Client: What surface does my binder cover on Hcp, the type VI secretion system secreted protein from Lonsdalea?

The target is: MSNMIYLKLTGKKQGLISSGCSNMNSTGKRFHLSHDNEICVYKLINTLSRDDYDPFRHVDIIKPIDKSTPLLANALNEKERLTCEFFFFRTVEYGRKELYFKFILQNAFLTDIRFIYPNSLLNIDCNPHESISFAYSSAIFEHVKGQTRSLLTGNESVQQSDYI

My starting 91-residue minibinder is: HHRRRRRRRRLRRLRRRARRLREDIEANKENIEDTSEKIEALEKEAGGGDEDIQEKIEWNQHYLEMLQEMLVKLQRELARTLAAIAALAAQ

Predicted starting complex, target first:
Amino acid sequence: MSNMIYLKLTGKKQGLISSGCSNMNSTGKRFHLSHDNEICVYKLINTLSRDDYDPFRHVDIIKPIDKSTPLLANALNEKERLTCEFFFFRTVEYGRKELYFKFILQNAFLTDIRFIYPNSLLNIDCNPHESISFAYSSAIFEHVKGQTRSLLTGNESVQQSDYI
Amino acid sequence: HHRRRRRRRRLRRLRRRARRLREDIEANKENIEDTSEKIEALEKEAGGGDEDIQEKIEWNQHYLEMLQEMLVKLQRELARTLAAIAALAAQ
Repeated sequence: MSNMIYLKLTGKKQGLISSGCSNMNSTGKRFHLSHDNEICVYKLINTLSRDDYDPFRHVDIIKPIDKSTPLLANALNEKERLTCEFFFFRTVEYGRKELYFKFILQNAFLTDIRFIYPNSLLNIDCNPHESISFAYSSAIFEHVKGQTRSLLTGNESVQQSDYI
Repeated sequence: HHRRRRRRRRLRRLRRRARRLREDIEANKENIEDTSEKIEALEKEAGGGDEDIQEKIEWNQHYLEMLQEMLVKLQRELARTLAAIAALAAQ
């Protein structure tokens, strides 16, 4: 059983963008969160680095094409501010799913959307999907079971740079 | 002339930082309100000792604590930024 990541995505203008996006019903609700209104995330890359000149950090995800896709296009075009809640599940004893890690982007915006339609001439068995890039400054990271956390407030250096 | 131009650039940077911090604070406060309302709704449902609902309440209470800590941290950073603006503007 592979790890599973879900995204609850809320926009300041459009409201709950992830509404109705998951085909998964029920079993996560008994143990943790309902996935009906969450986006299934196939791949996630969050990059934390020190950069005195870039106030933002970045998250890239891979997700299926779903009901959120047109709403994400709107959000990119309007630079809509977003709250992103990423929930990380793992399989534990007796096949139960357990939330073990969460991170939350409190004031994010989209920077890039890439629609990927695999080449059908090569007979590749890969479904259409999309890459979404977010920028954020503040975030909350938590390992739920390990009870460790980080509260990030921005990437900017307090020191003034003399370089242009 | 060099000193005035450097001071203006630093003031603009600090003011941009203050605006970003105010936006982050507002978003954090909205998340606190939303989470508080979610806890209240879950508590109204929890009359029968449902373990799934109780776990959701506990998680949201923990999340609320983290949001409150983040708010304090953001407000401290804003206060430092505003103090730096005031000090620089007085020169």

Consultant: Its two helices lie across strands and neighbouring loops, where hydrophobic side chains mix with polar and charged ones. Every structure and outcome here is computed, not measured. Residues belong to the binder unless I assign them to Hcp.

Client: Is a variant with Asp24 to His, Glu55 to Gln and Glu69 to Asn worth synthesizing for tighter binding?

Consultant: No, predicted binding is far worse. Asp24 in the first helix hydrogen-bonds to Hcp's Asn107 and Ser137. In the second, Glu69 forms a salt bridge with Hcp's Arg149, while Glu55 has no steady partner. The variant finds no reliable placement, perhaps because those polar links are disrupted.

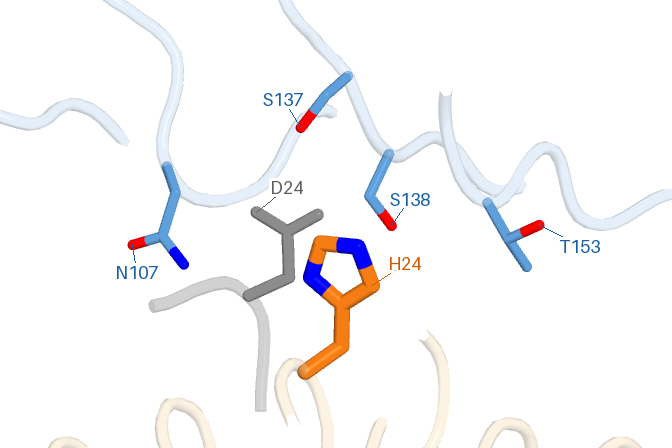
Asp24 to His beside Hcp's Asn107 and Ser137, with the old side chain gray, the new orange and target residues blue. Throughout, dashed lines are the polar contacts of just the one model drawn; some don't hold up in repeat predictions, and the text doesn't count them.

Client: Verdict on Glu26 to Pro and Glu55 to Lys?

Consultant: Detrimental, by prediction. Glu26 only grazes Hcp's Lys12, and neither replacement makes steady contact. Asp24 gains a hydrogen bond to Hcp's Ser138, but Trp59 leaves Hcp's Lys102. Proline may distort the first helix.

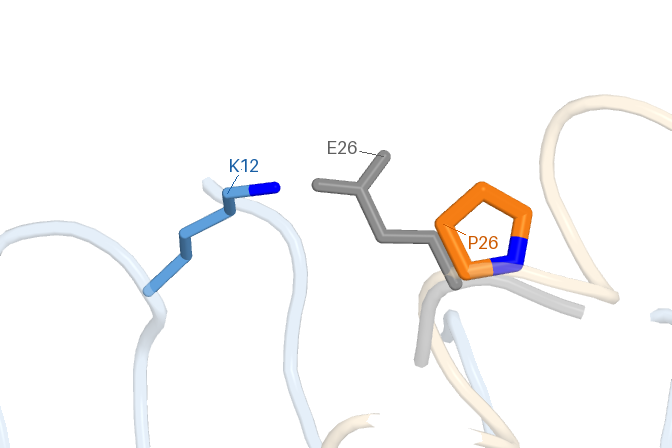
Glu26 to Pro near Hcp's Lys12.

Client: Does binding rise after Glu55 to Met, Met66 to Asn and Met70 to Val?

Consultant: No, it is predicted to fall sharply. On the second helix, Met66 rests against Hcp's Ile140, Glu142 and Arg149, and Met70 against Hcp's Leu151. The variant has no dependable docking, plausibly because polar asparagine and short valine cannot cover that patch.

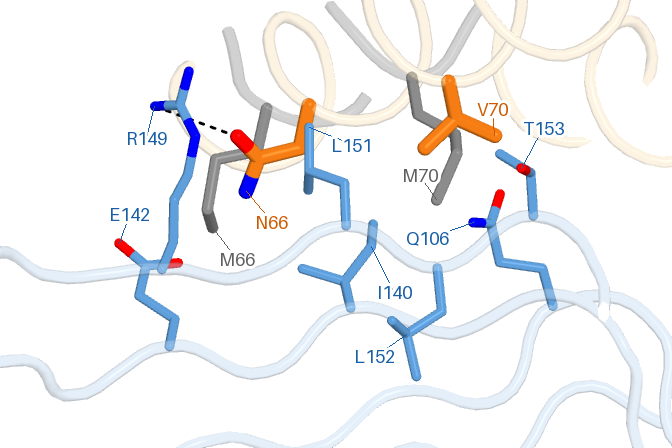
Met66 to Asn and Met70 to Val by Hcp's Ile140, Arg149 and Leu151.

Client: Does the binder attach better after Asp52 to Ser and Leu74 to Ile?

Consultant: No, it attaches less well in the model. Position 52 has no steady contact either way. Leu74 lies against Hcp's Thr153, which isoleucine only brushes, so side-chain shape may matter there.

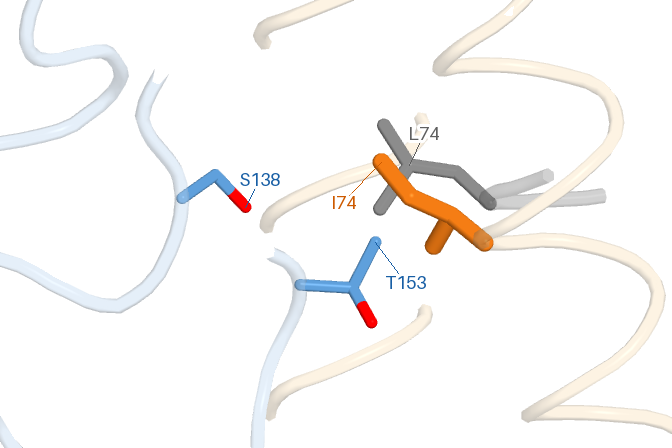
Leu74 to Ile near Hcp's Ser138 and Thr153.

Client: Is Asp24 to Asn with His62 to Asp and Tyr63 to Met worth making?

Consultant: Yes, predicted binding is far better, and this becomes the current lead. Asn24 keeps aspartate's hydrogen bonds and adds packing against Hcp's Ser138. Flexible Met63 retains tyrosine's contact with Hcp's Ile104 and reaches Hcp's Lys102. Elsewhere, Asn31, Leu67 and Met70 gain Hcp's Thr83, Ile140 and Thr153, respectively. Asp62, however, trades a hydrogen bond to Hcp's Glu142 for a close like charge. The overall fit seems snugger, but no single substitution can take the credit.

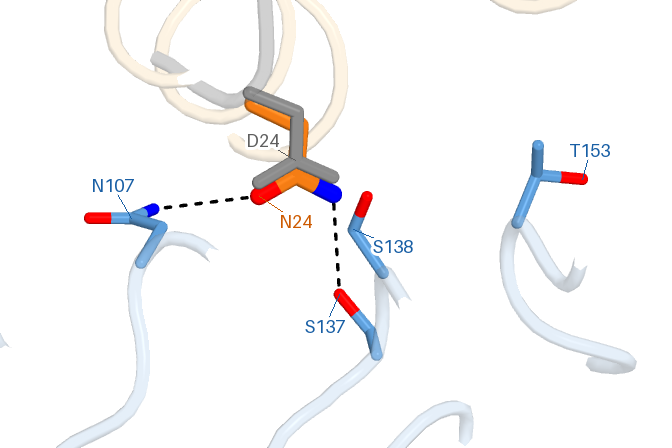
Asp24 to Asn beside Hcp's Asn107, Ser137 and Ser138.

Client: Your verdict on adding Glu65 to Met, Glu77 to Arg and Ala84 to Gly?

Consultant: Predicted to be detrimental. Position 65 still skims Hcp's Arg149, and Arg77 keeps glutamate's hydrogen bond to Hcp's Thr153. But Met70 loses that threonine, and Leu14 and Arg17 lose Hcp's Val158. Glycine, though it has no steady partner, may loosen the second helix.

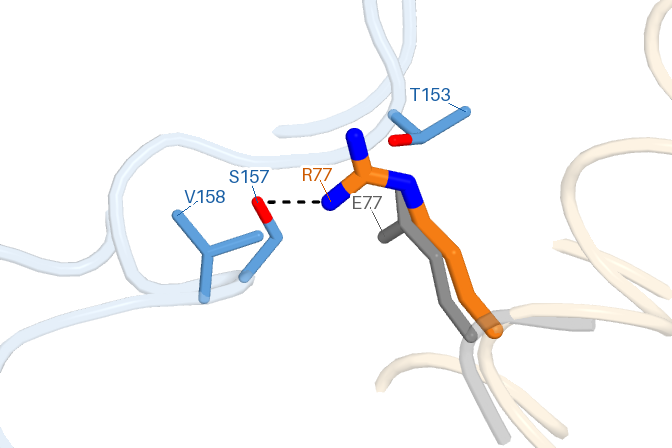
Glu77 to Arg near Hcp's Thr153 and Val158.

Client: Does binding rise with Asn28 to Ser and Asp62 to His?

Consultant: No, computed binding falls steeply. Ser28 keeps asparagine's hydrogen bond to Hcp's Gln106 but loses the packing. His62 regains its bond to Hcp's Glu142, while Arg17 and Met70 shed contacts. A restored hydrogen bond does not guarantee a better interface, though either substitution could be responsible.

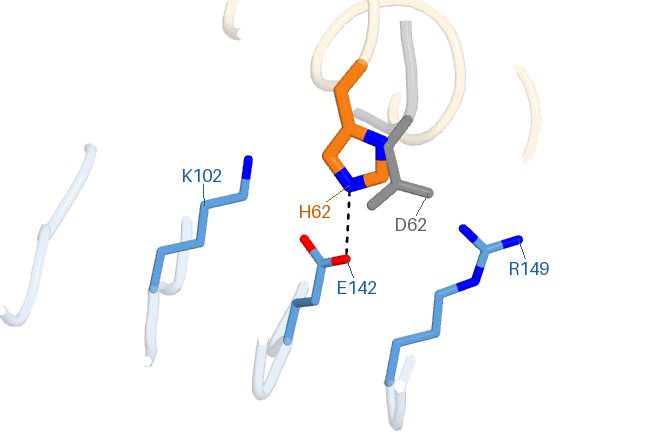
Asp62 to His near Hcp's Lys102, Glu142 and Arg149.

Client: Is attachment better after Glu23 to Gln, Asp62 to Glu and Ala84 to Phe?

Consultant: No, it is predicted to be about as before, so the current lead stays. Position 23 still grazes Hcp's Arg81 and Asn107, and position 62 remains an acid near Hcp's Glu142. Phe84 newly reaches Hcp's Val158, without evident net benefit.

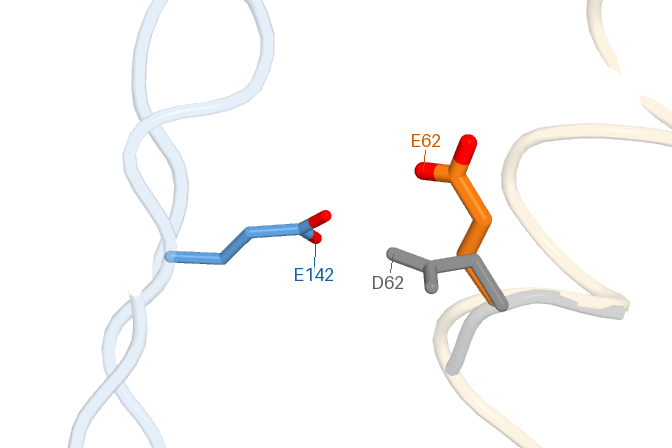
Asp62 to Glu beside Hcp's Glu142.

Client: Should I synthesize Asn28 to Leu with Leu67 to Ala and Glu77 to Phe?

Consultant: No, it is expected to bind far worse. The binder sits differently, without the hydrogen bonds from Asn28 to Hcp's Gln106 and from Glu77 to Hcp's Thr153, which nonpolar side chains cannot make. Small Ala67 also loses leucine's contact with Hcp's Ile140.

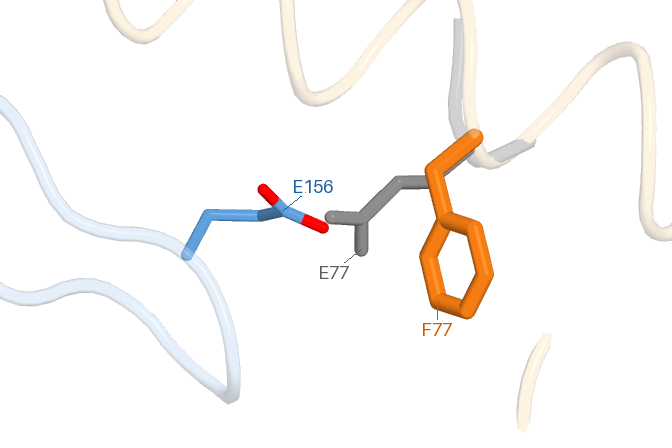
Glu77 to Phe near Hcp's Glu156, with the old binder laid onto the new pose.

Client: Verdict on Asn24 to Val, Met63 to Gln and Met66 to Lys?

Consultant: Strongly detrimental in the prediction, with no trustworthy placement. Valine cannot reproduce Asn24's side-chain hydrogen bonds, and the other two put polar groups where methionines cover Hcp's Ile104 and Ile140. Any of these could contribute.

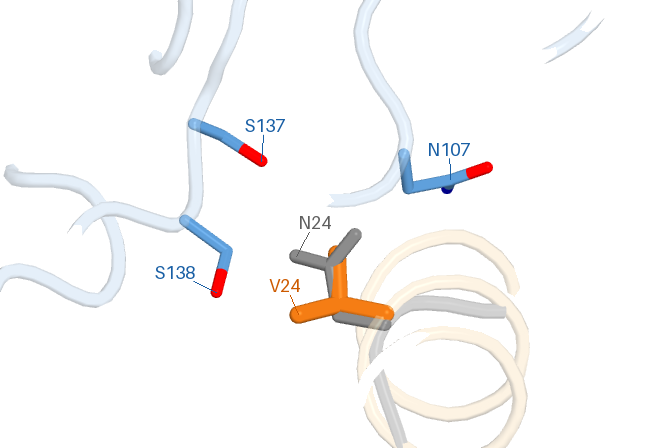
Asn24 to Val by Hcp's Asn107 and Ser137, with the variant laid onto the earlier pose.

Client: Tell me whether binding rises after Leu67 to Val and Lys73 to Arg.

Consultant: No, modelled binding falls. Arg73 preserves lysine's hydrogen bond to the backbone of Hcp's Leu151, but shorter Val67 hardly reaches Hcp's Ile140. Although Trp59 and Glu65 gain contacts, Met63, Met70 and Glu77 lose some, suggesting a less well seated second helix.

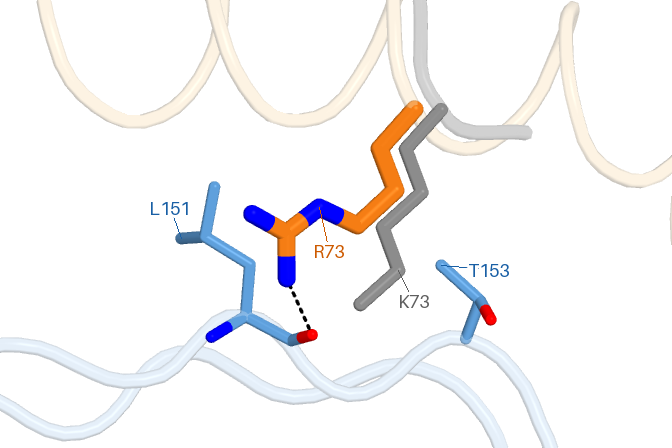
Lys73 to Arg beside Hcp's Leu151 and Thr153.

Client: Does it attach better with Asn28 to Ser, Glu65 to Asp and Leu74 to Lys?

Consultant: No, predicted attachment is much poorer. No convincing complex emerges, so the new contacts are unknown. Glu65 is peripheral, which points tentatively to disturbed packing of Asn28 against Hcp's Gln106, or of Leu74 against Hcp's Thr153.

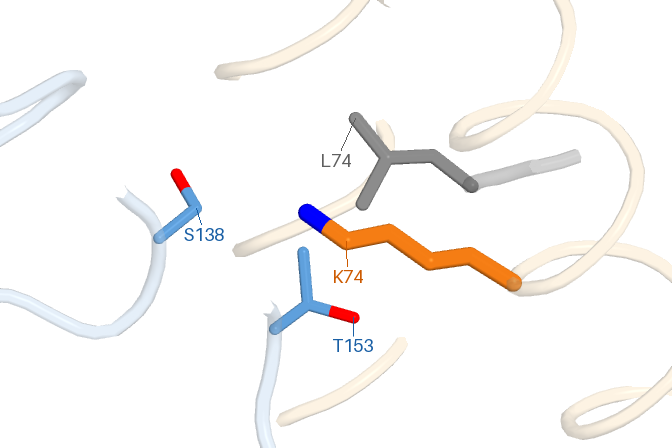
Leu74 to Lys near Hcp's Ser138 and Thr153.

Client: Is Glu23 to Ser with Leu67 to Tyr worth synthesizing?

Consultant: Yes, likely so: predicted binding improves, making this the current lead. Ser23 hydrogen-bonds to Hcp's Arg81 and Asn107, which glutamate only brushes. Tyr67 keeps leucine's contact with Hcp's Ile140, adds Hcp's Ile104 and Gln106, and hydrogen-bonds to Hcp's Glu85. A ring with a polar tip seems suited to that mixed surface, though this round does not separate the two substitutions.

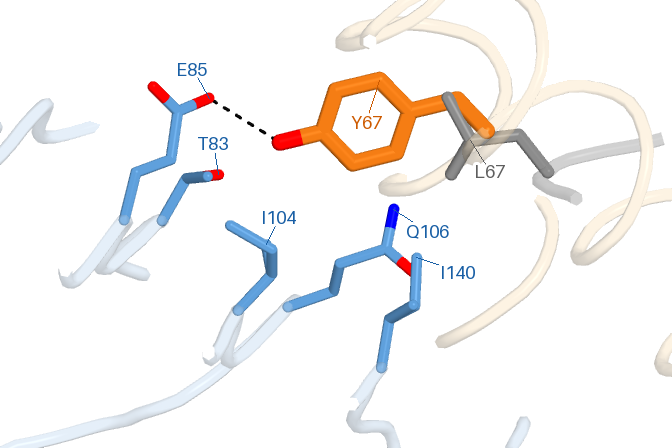
Leu67 to Tyr among Hcp's Glu85, Ile104, Gln106 and Ile140.

Client: Verdict on Gly48 to Ala, Met66 to Leu and Glu69 to Met?

Consultant: Beneficial, by prediction, so all three enter the current lead. Leu66 keeps Hcp's Ile140, Glu142 and Arg149 but gives up Hcp's Lys102 and Ile104. Met69 replaces the salt bridge to Hcp's Arg149 with packing, and loop position 48 still has no steady partner. Arg17 gains a hydrogen bond to the backbone of Hcp's Glu156, while Glu26 loses a salt bridge to Hcp's Lys12. These exchanges do not clearly explain the gain.

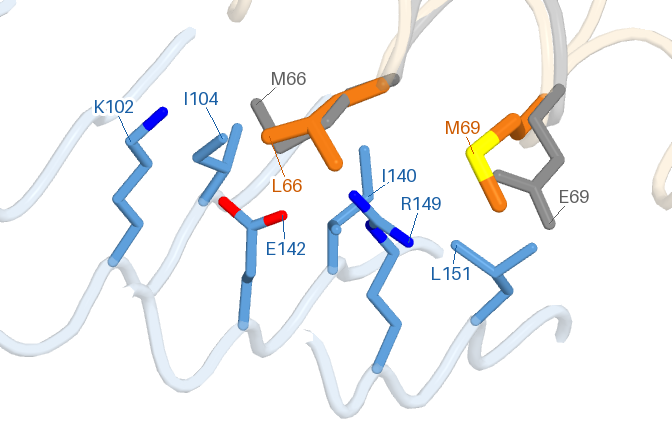
Met66 to Leu and Glu69 to Met by Hcp's Ile140, Glu142 and Arg149.

Client: Does binding rise after Glu26 to Tyr, Glu30 to Asp and Lys38 to Ile?

Consultant: No, it is predicted to drop greatly. The binder shifts, and none of these first-helix replacements makes steady contact. The like-charge pairing of Lys38 with Hcp's Lys8 disappears, but so does Glu30's salt bridge to Hcp's Lys12, possibly because aspartate is too short.

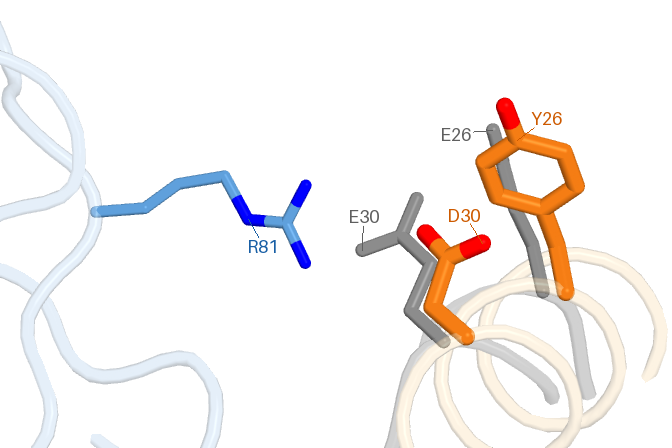
Glu30 to Asp and Glu26 to Tyr with Hcp's Arg81, the old binder laid onto the new pose.

Client: Which design is best overall?

Consultant: The one from round fourteen, with a confidently modelled interface and far better predicted binding than the start. It carries Ser23, Asn24, Ala48, Asp62, Met63, Leu66, Tyr67 and Met69.

Its sequence is: HHRRRRRRRRLRRLRRRARRLRSNIEANKENIEDTSEKIEALEKEAGAGDEDIQEKIEWNQDMLELYQMMLVKLQRELARTLAAIAALAAQ

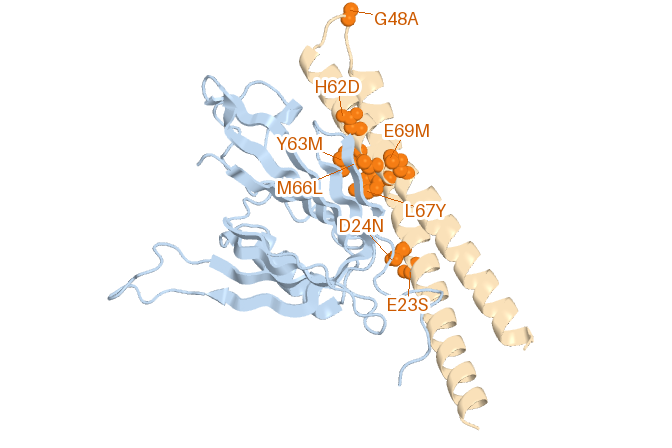
The final complex, with Hcp pale blue, the binder pale orange and side chains that differ from the start as orange spheres.

Client: What does this target want from a binder?

Consultant: On the first helix, the predictions favor compact hydrogen-bonding side chains at 23, 24, 28 and 31, facing Hcp's Asn107, Ser137, Gln106 and Thr83. Salt bridges flank them, from Arg20 to Hcp's Glu156 and from Glu30 to Hcp's Lys12.

On the second, they favor hydrophobic side chains at 59, 63, 66 and 70 over Hcp's Phe87, Ile104, Ile140 and Leu151, with tyrosine at 67 and leucine at 74. An acid is tolerated at 62, and 69 needs no salt bridge.

They disfavor polar replacements at 66, smaller side chains at 67 or 70, loss of the asparagines at 24 and 28, and proline or glycine within the helices. Because substitutions come in groups, each preference remains an inference.